Fitting a minibinder to a gamma-butyrobetaine hydroxylase-like domain

How can a helical protein cover a surface where nonpolar side chains lie among aspartates and exposed backbone groups? Burying the nonpolar parts releases water, but polar groups buried alongside them need new partners. This is the problem posed by a patch of strands and loops on the target, a gamma-butyrobetaine hydroxylase-like N-terminal domain-containing protein from Chloroflexota.

Target sequence: MSMTPQYSGNSAAPTQVDMTGTGVQITWDNGQVCTYPYRYLRLQCACAACVEEMTGRAILNVAQVPDDIIAADHLMVGKYAIQFLWTDGHDSGIYPYEMLLKLAVKDDAVICDDQS

Starting minibinder, 73 residues: NVYMSPRELMIFRKVLVDAVLFSQEVARENPGFSKRRVMQEGLSFLRRKLRENGLSKEQIEEAARKLASLFTN

Predicted complex (target, then binder):
Amino acid sequence: MSMTPQYSGNSAAPTQVDMTGTGVQITWDNGQVCTYPYRYLRLQCACAACVEEMTGRAILNVAQVPDDIIAADHLMVGKYAIQFLWTDGHDSGIYPYEMLLKLAVKDDAVICDDQS
Amino acid sequence: NVYMSPRELMIFRKVLVDAVLFSQEVARENPGFSKRRVMQEGLSFLRRKLRENGLSKEQIEEAARKLASLFTN
Repeated sequence: MSMTPQYSGNSAAPTQVDMTGTGVQITWDNGQVCTYPYRYLRLQCACAACVEEMTGRAILNVAQVPDDIIAADHLMVGKYAIQFLWTDGHDSGIYPYEMLLKLAVKDDAVICDDQS
Repeated sequence: NVYMSPRELMIFRKVLVDAVLFSQEVARENPGFSKRRVMQEGLSFLRRKLRENGLSKEQIEEAARKLASLFTN
């Protein structure tokens, strides 16, 4: 049971997004700074080219994603998601903030600095 | 934070991707180059391509900052 009214609601939004040498670094308005490794994040793409809609099964072959893939830039989508400009030419993937925050909590690949 | 029209943004993003790919090729073909040397080769490519496409000095330097950030830890 959580009673923390200092959070900016039930979700967080980015205040800054940086493409760094190690990954996409997102500064969240909840005080966290999280780094998402490029290849890891690319493999999480849930668009129709990467995931079968009916089953949720991955269409994307892990071997087809280059080891040295990076995101060269990003674009904000509405007030709810980020699109990345991948060097393999993939640009149809949209990453909701909720998804990115869940990955930061549940996956050791995402490294966060909690600036409480 | 630098204004770009939709057409300028498309060119900016395409050239930025091309510069990253070029930098990765430089590193692969020249394993003895320092990270800084590879970055400078990528920046030279980037600035030339954006200038050729008529982007402003301010827009070009914004792209250069983005490319350079990829060489930081």

All structures and binding effects here are computed predictions, not experimental findings. Each variant is made from and compared with the baseline, the best design so far. Target residues are marked as such, and all others belong to the binder.

Problem 1. F12 in helix 1 grazes target D73, and S69 in helix 3 hydrogen-bonds to the backbone of target M19. What does F12L/S69F do?

Solution. The modelled interface deteriorates sharply, and the binder has no reliable placement. Phenylalanine cannot replace a serine hydroxyl as a hydrogen-bond partner, which may contribute, but neither edit is tested alone.

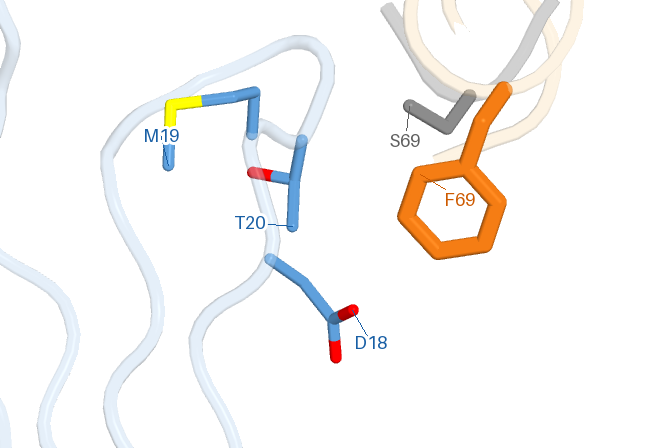
S69F near target D18, M19 and T20, with the old side chain gray, the new one orange and target residues blue. Each close-up shows one of several predicted models, with close polar atoms joined by dashes; the discussion ignores those that don't recur across predictions.

Problem 2. K66 in helix 3 forms a salt bridge with target D73, the aspartate that F12 grazes. How does F12Y/K66Y fare?

Solution. It is a far poorer predicted binder, with an uncertain position on the target. Removing a positive charge beside the aspartate is a plausible cause.

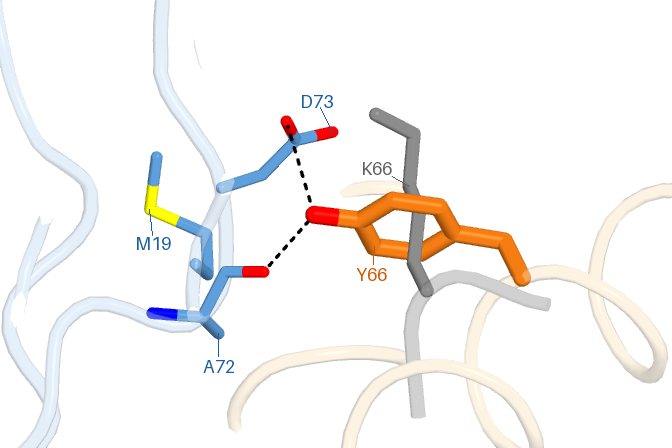
K66Y with target M19, A72 and D73.

Problem 3. R13 in helix 1 rests against target L85, a strand residue. What follows from R13Y?

Solution. This single edit is computed to be highly unfavorable, and no dependable complex emerges. The site may need arginine's flexible reach or its charge, both of which tyrosine lacks.

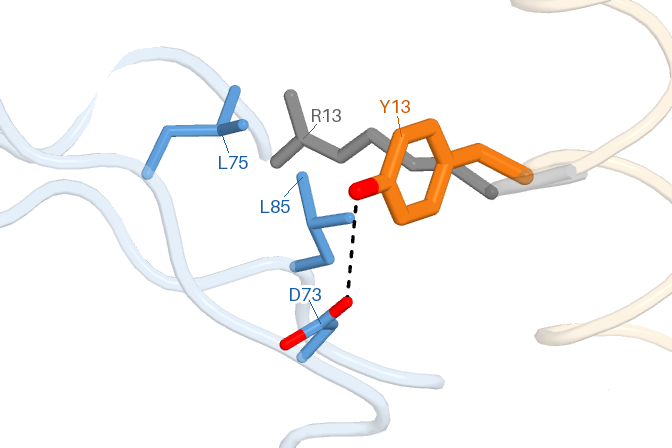
R13Y with target D73, L75 and L85.

Problem 4. V20 in helix 1 lies against target I70 and T87, while S69 bonds to the backbone of target M19. What is the effect of V20A/S69K?

Solution. The modelled interface improves, and this variant becomes the baseline. K69 forms a salt bridge with target D18 and a backbone hydrogen bond with target G21, while A20 makes only light contact. R13 gains target L75, and V17 trades target L85 for target A72. The new charge pair or a resettling of helix 1 could explain the gain.

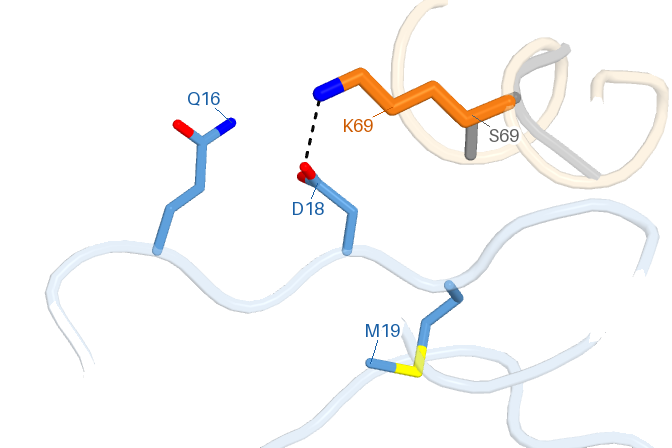
S69K with target Q16, D18 and M19.

Problem 5. L70 in helix 3 contacts target M19 and I70, and its backbone, like that of loop residue T72, bonds to target G21. F22 and K49 have no lasting target contact. What happens with F22Y/K49R/L70F/T72Q?

Solution. The result is a much poorer predicted binder. F70 touches target Y38 and I70 but leaves target M19. Both edited backbones keep their bonds to target G21, while K69 loses its own. The larger ring may displace this segment, though the edits cannot be separated.

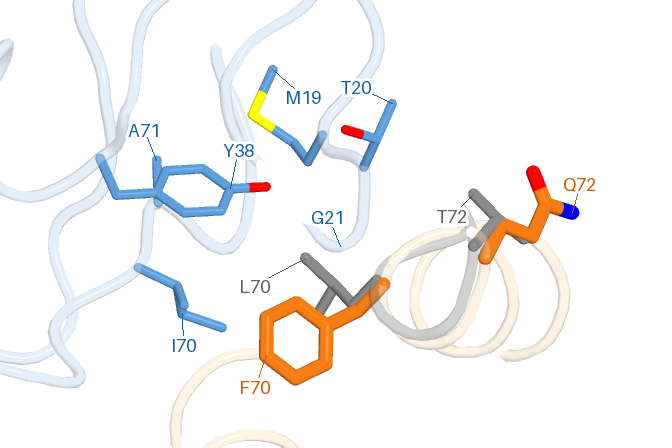
L70F/T72Q with target M19, G21, Y38 and I70.

Problem 6. K66 pairs with target D73, and L70 sits against target M19 and I70. How does K66R/L70M compare?

Solution. The pair is computed to be strongly unfavorable, leaving no trustworthy docking arrangement. Charge and nonpolar character are preserved, so shape probably matters at one or both positions.

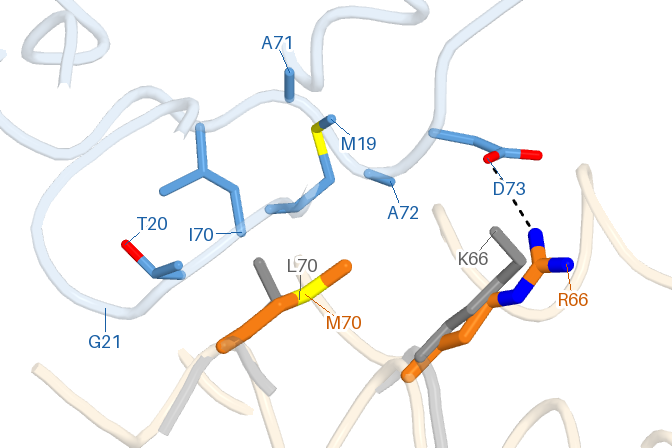
K66R/L70M with target M19, I70 and D73.

Problem 7. Q24 in helix 1 hydrogen-bonds to the backbone of target D68, in a loop. What does Q24R do?

Solution. The modelled interface deteriorates severely, and the binder cannot be placed with confidence. Although arginine complements aspartate in charge, it may be too long to reproduce glutamine's bond to the backbone.

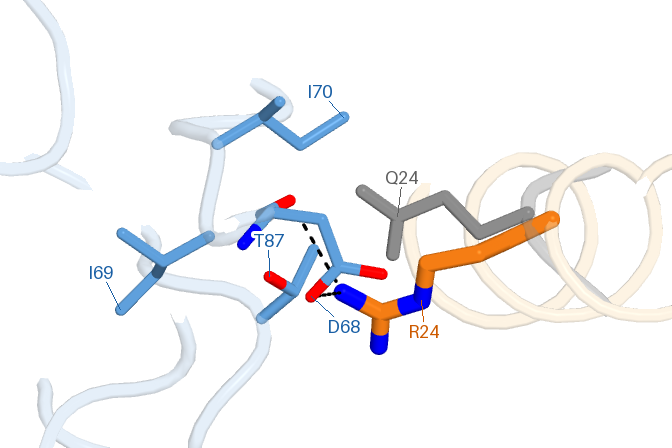
Q24R with target D68, I69, I70 and T87.

Problem 8. R13 lies across target L75 and L85, and L16, a helical turn away, meets target A72 and D73. What comes of R13T/L16Y?

Solution. This variant is a far poorer predicted binder, without a well-defined complex. Threonine may fall short of the target leucines, or tyrosine may crowd the strand.

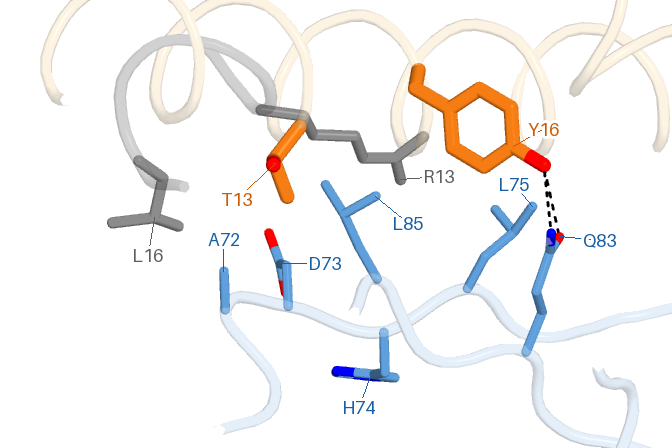
R13T/L16Y with target A72, D73, L75 and L85.

Problem 9. F12 grazes target D73, R13 covers target L75 and L85, R28 in helix 1 pairs with target D68, and terminal N73 brushes target T20 and T22. How does F12D/R13K/R28E/N73Q fare?

Solution. The combination is computed to be very unfavorable, and its contacts are uncertain. Repulsion is a reasonable guess, since D12 and E28 would each sit near a target aspartate.

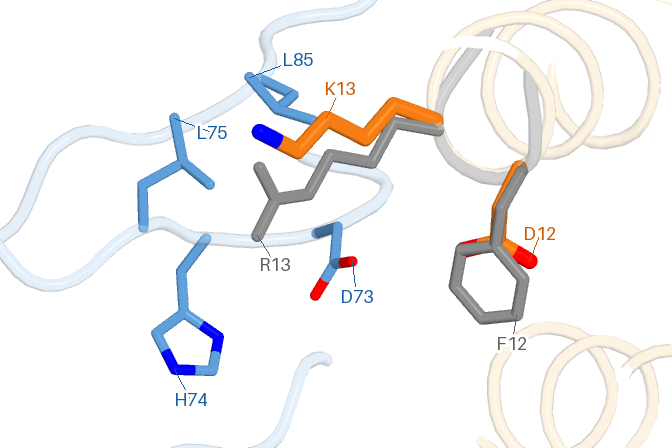
F12D/R13K laid onto the earlier design's pose, with target D73, H74, L75 and L85.

Problem 10. K69 pairs with target D18, and the T72 backbone bonds to target G21. R36 in helix 2 and K57 in helix 3 lack persistent target contacts. What does R36D/K57E/K69S/T72E change?

Solution. Predicted binding is about the same, so the baseline stays. S69 regains its bond to the backbone of target M19, E72 keeps the bond to target G21, and V17 recovers target L85. The salt bridge at position 69 thus seems replaceable, at least alongside these other edits.

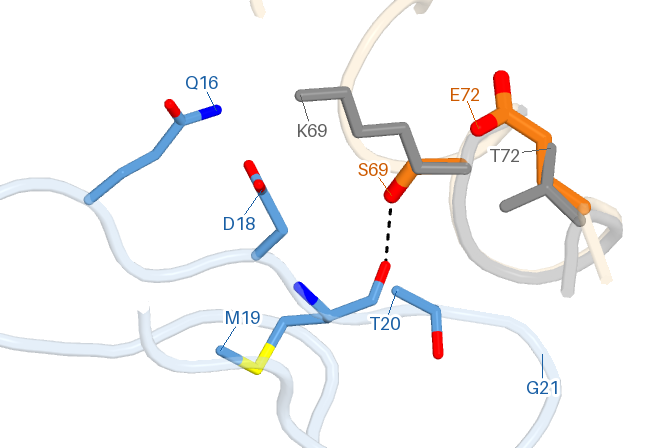
K69S/T72E with target D18, M19, T20 and G21.

Problem 11. L16 touches target A72 and D73, while K69 engages target D18 and G21. What is the result of L16W/K69G?

Solution. The modelled interface deteriorates greatly, with no settled binding position. Tryptophan may be too bulky, while glycine removes side-chain contacts and could loosen the end of helix 3.

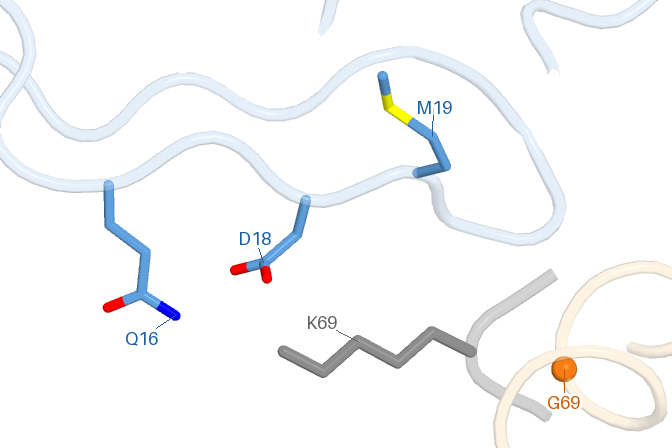
K69G with target Q16, D18 and M19.

Problem 12. R28 forms a salt bridge with target D68. How does R28Y compare?

Solution. It is a poorer predicted binder. Y28 finds no lasting partner, and V17 loses contact with target A72. The missing charge pair probably helps hold this end of helix 1 in place.

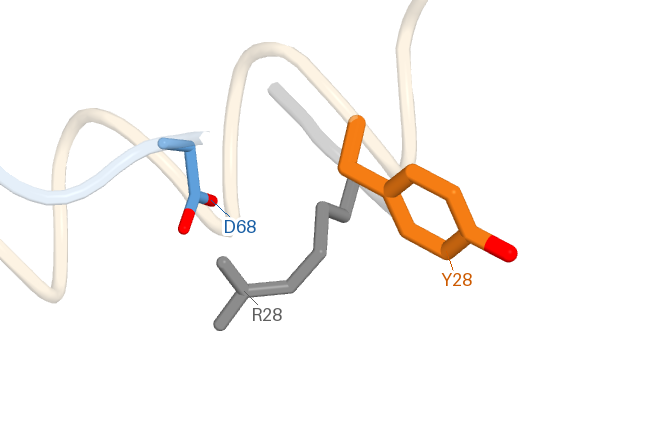
R28Y with target D68.

Problem 13. A20 lightly touches target I70, A72 and T87, and L70 contacts target M19, G21 and I70. What happens with A20I/L70F?

Solution. These edits are computed to be highly unfavorable. I20 sits more firmly against the same neighbors, and F70 adds target A72 but loses the backbone bond to target G21. Packing is also lost between L16 and target D73, V17 and target A72, and K69 and target D18. The extra bulk may prop the surfaces apart.

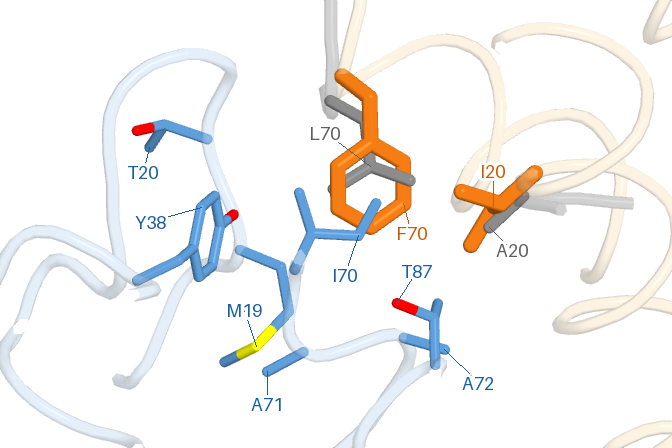
A20I/L70F with target M19, I70, A72 and T87.

Problem 14. R13 covers target L75 and L85, V17 meets target A72, K66 pairs with target D73, and L70 rests on target M19 and I70. What does R13P/V17I/K66E/L70F do?

Solution. A much poorer predicted binder results, with no credible placement. Proline could disrupt helix 1 and glutamate could repel target D73, but no single edit can be blamed.

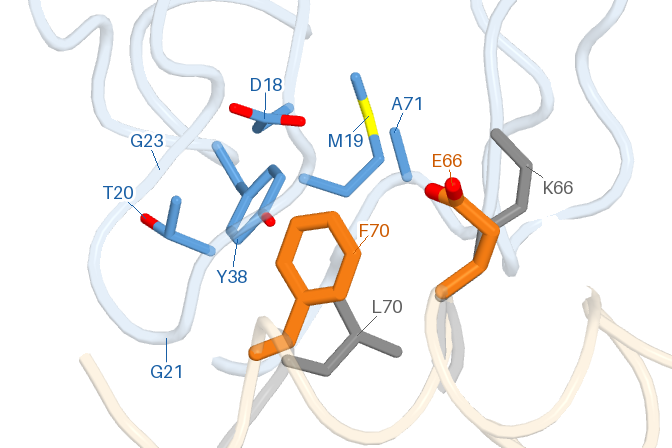
K66E/L70F laid onto the earlier design's pose, with target M19, G21, Y38 and A71.

Problem 15. L21 in helix 1 leans on target T87, F12 grazes target D73, and T72 bonds through its backbone to target G21. Q59 in helix 3 has no regular target partner. How does F12V/L21Q/Q59N/T72E fare?

Solution. The set is computed to be favorable and becomes the baseline. Q21 keeps the contact with target T87 and adds a hydrogen bond to its backbone, while V17 regains target L85. E72 retains the backbone bond, and V12 and N59 make no lasting contact. The new hydrogen bond is a plausible explanation, although L21Q is not tested alone.

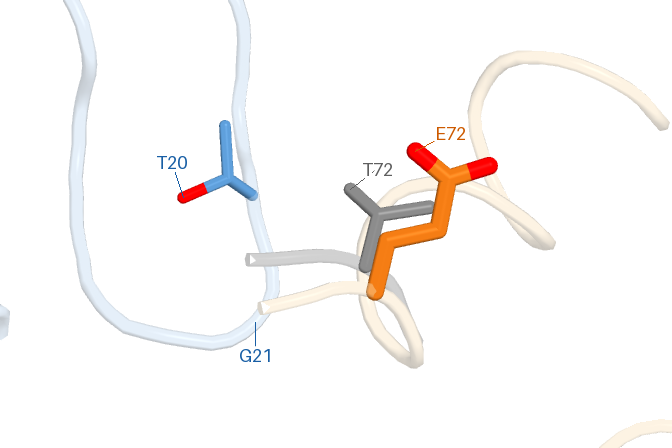
T72E with target T20 and G21.

Problem 16. R13 covers target L75 and L85, and A20 skims target I70, A72 and T87. Q24 now touches target I70 and hydrogen-bonds to target D68 and T87, while K69 engages target D18, T20 and G21. What follows from R13L/A20L/Q24E/K69M?

Solution. The modelled interface deteriorates drastically, and the binder's position becomes uncertain. Removing two positive charges and adding a negative one probably suits this acidic surface poorly, and L20 may add crowding.

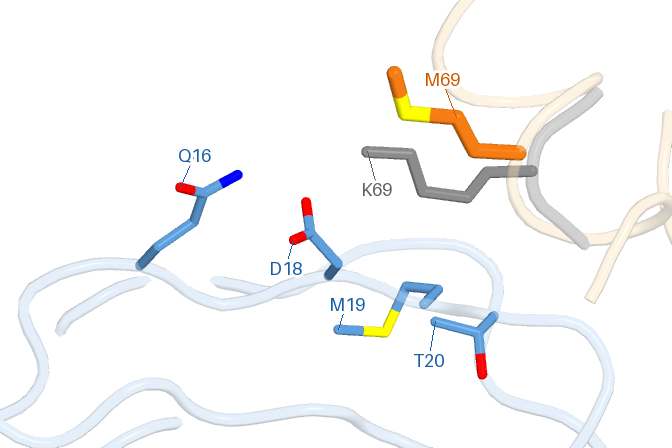
K69M laid onto the earlier design's pose, with target Q16, D18, M19 and T20.

Problem 17. L67 in helix 3 makes no sustained contact with the target. What is the effect of L67F?

Solution. The variant is a better predicted binder and is carried forward as the baseline. F67 has no sustained target contact either, and Q24 stops touching target I70. The contacts do not explain the gain, though altered packing within the binder is possible.

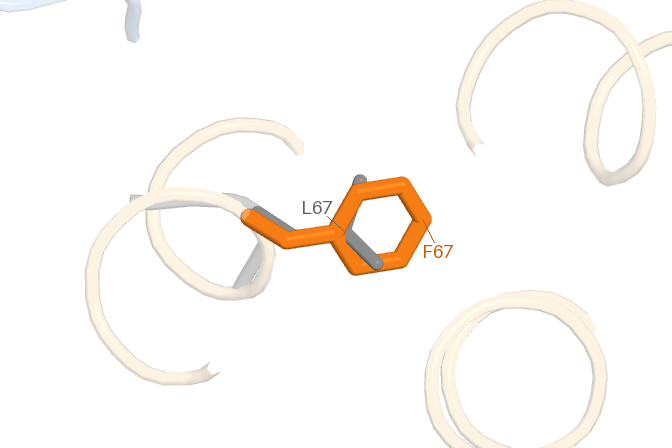
L67F, with no target residue close enough to be drawn.

Problem 18. L16 rests against target D73, the salt-bridge partner of K66. What does L16K do?

Solution. The modelled interface is about as good as before, and the baseline keeps L16. K16 forms a salt bridge with target D73, but K66 loses its own, so one charge pair appears simply to replace another.

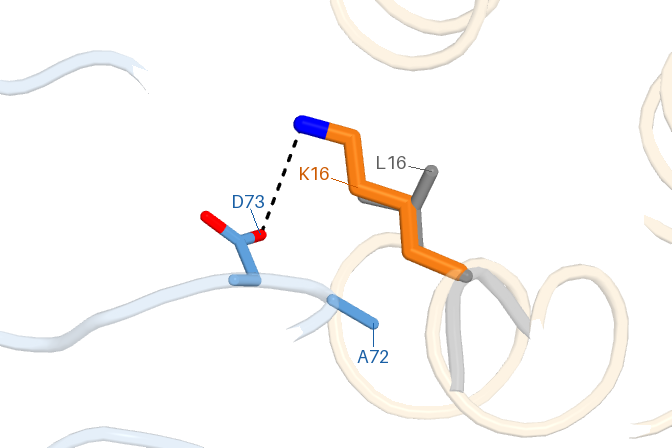
L16K with target A72 and D73.

Problem 19. V17 in helix 1 touches target A72 and L85, while K69 pairs with target D18 and bonds to target G21. How does V17M/K69L compare?

Solution. It is computed to be unfavorable and is not kept. M17 extends its contacts to target W86 and T87. L69 keeps the backbone bond and touches target D18 without a salt bridge. Unlike lysine or serine, leucine offers no polar side-chain interaction, which may explain the loss, though crowding by M17 could also contribute.

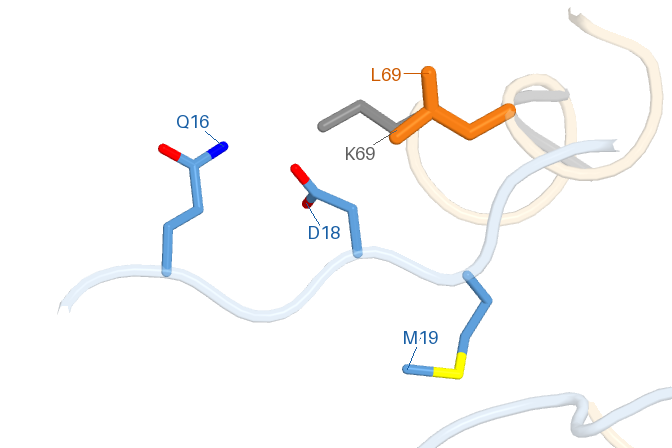
K69L with target Q16, D18 and M19.

The best design overall is the variant from Problem 17, carrying F12V/V20A/L21Q/Q59N/L67F/S69K/T72E. It is a far better predicted binder than the starting design, and its interface is modelled with confidence.

Final sequence: NVYMSPRELMIVRKVLVDAAQFSQEVARENPGFSKRRVMQEGLSFLRRKLRENGLSKENIEEAARKFAKLFEN

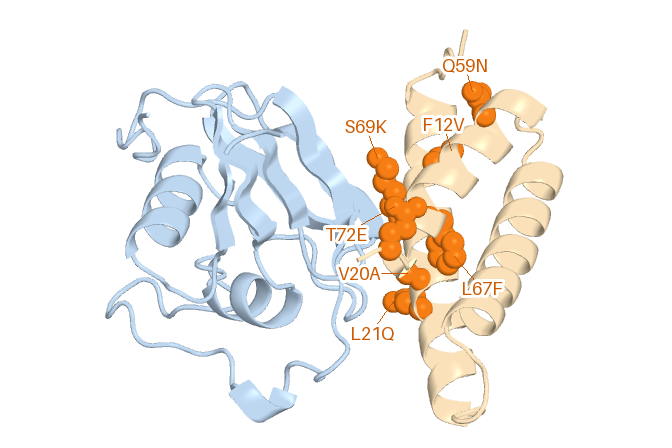
The final complex, with the target pale blue, the binder pale orange and side chains that differ from the start as orange spheres.

The predictions favor a binder that surrounds modest nonpolar side chains with positive charges. R13 and K66 pair with target D73, R28 with target D68, and K69 with target D18, although serine also appears workable at 69. R13 additionally covers target L75 and L85. Among these charges, V17 meets target A72 and L85, L70 meets target M19 and I70, and alanine keeps position 20 small. Leucine or lysine fits at 16.

For the target's loops, the predictions favor hydrogen bonds: glutamines at 21 and 24 reach target T87 and D68, respectively, and the backbone at 69 and 72 bonds to target G21. The side chain at 72 seems less important, while phenylalanine is favored at 67 without steady target contact.

The clearest changes to avoid, each computed to be unfavorable alone, are tyrosine at 13 or 28 and arginine at 24. Combined edits suggest, less firmly, avoiding extra bulk at 16, 20 and 70, replacement of K66, glycine or nonpolar residues at 69, and acidic side chains facing the target's aspartates.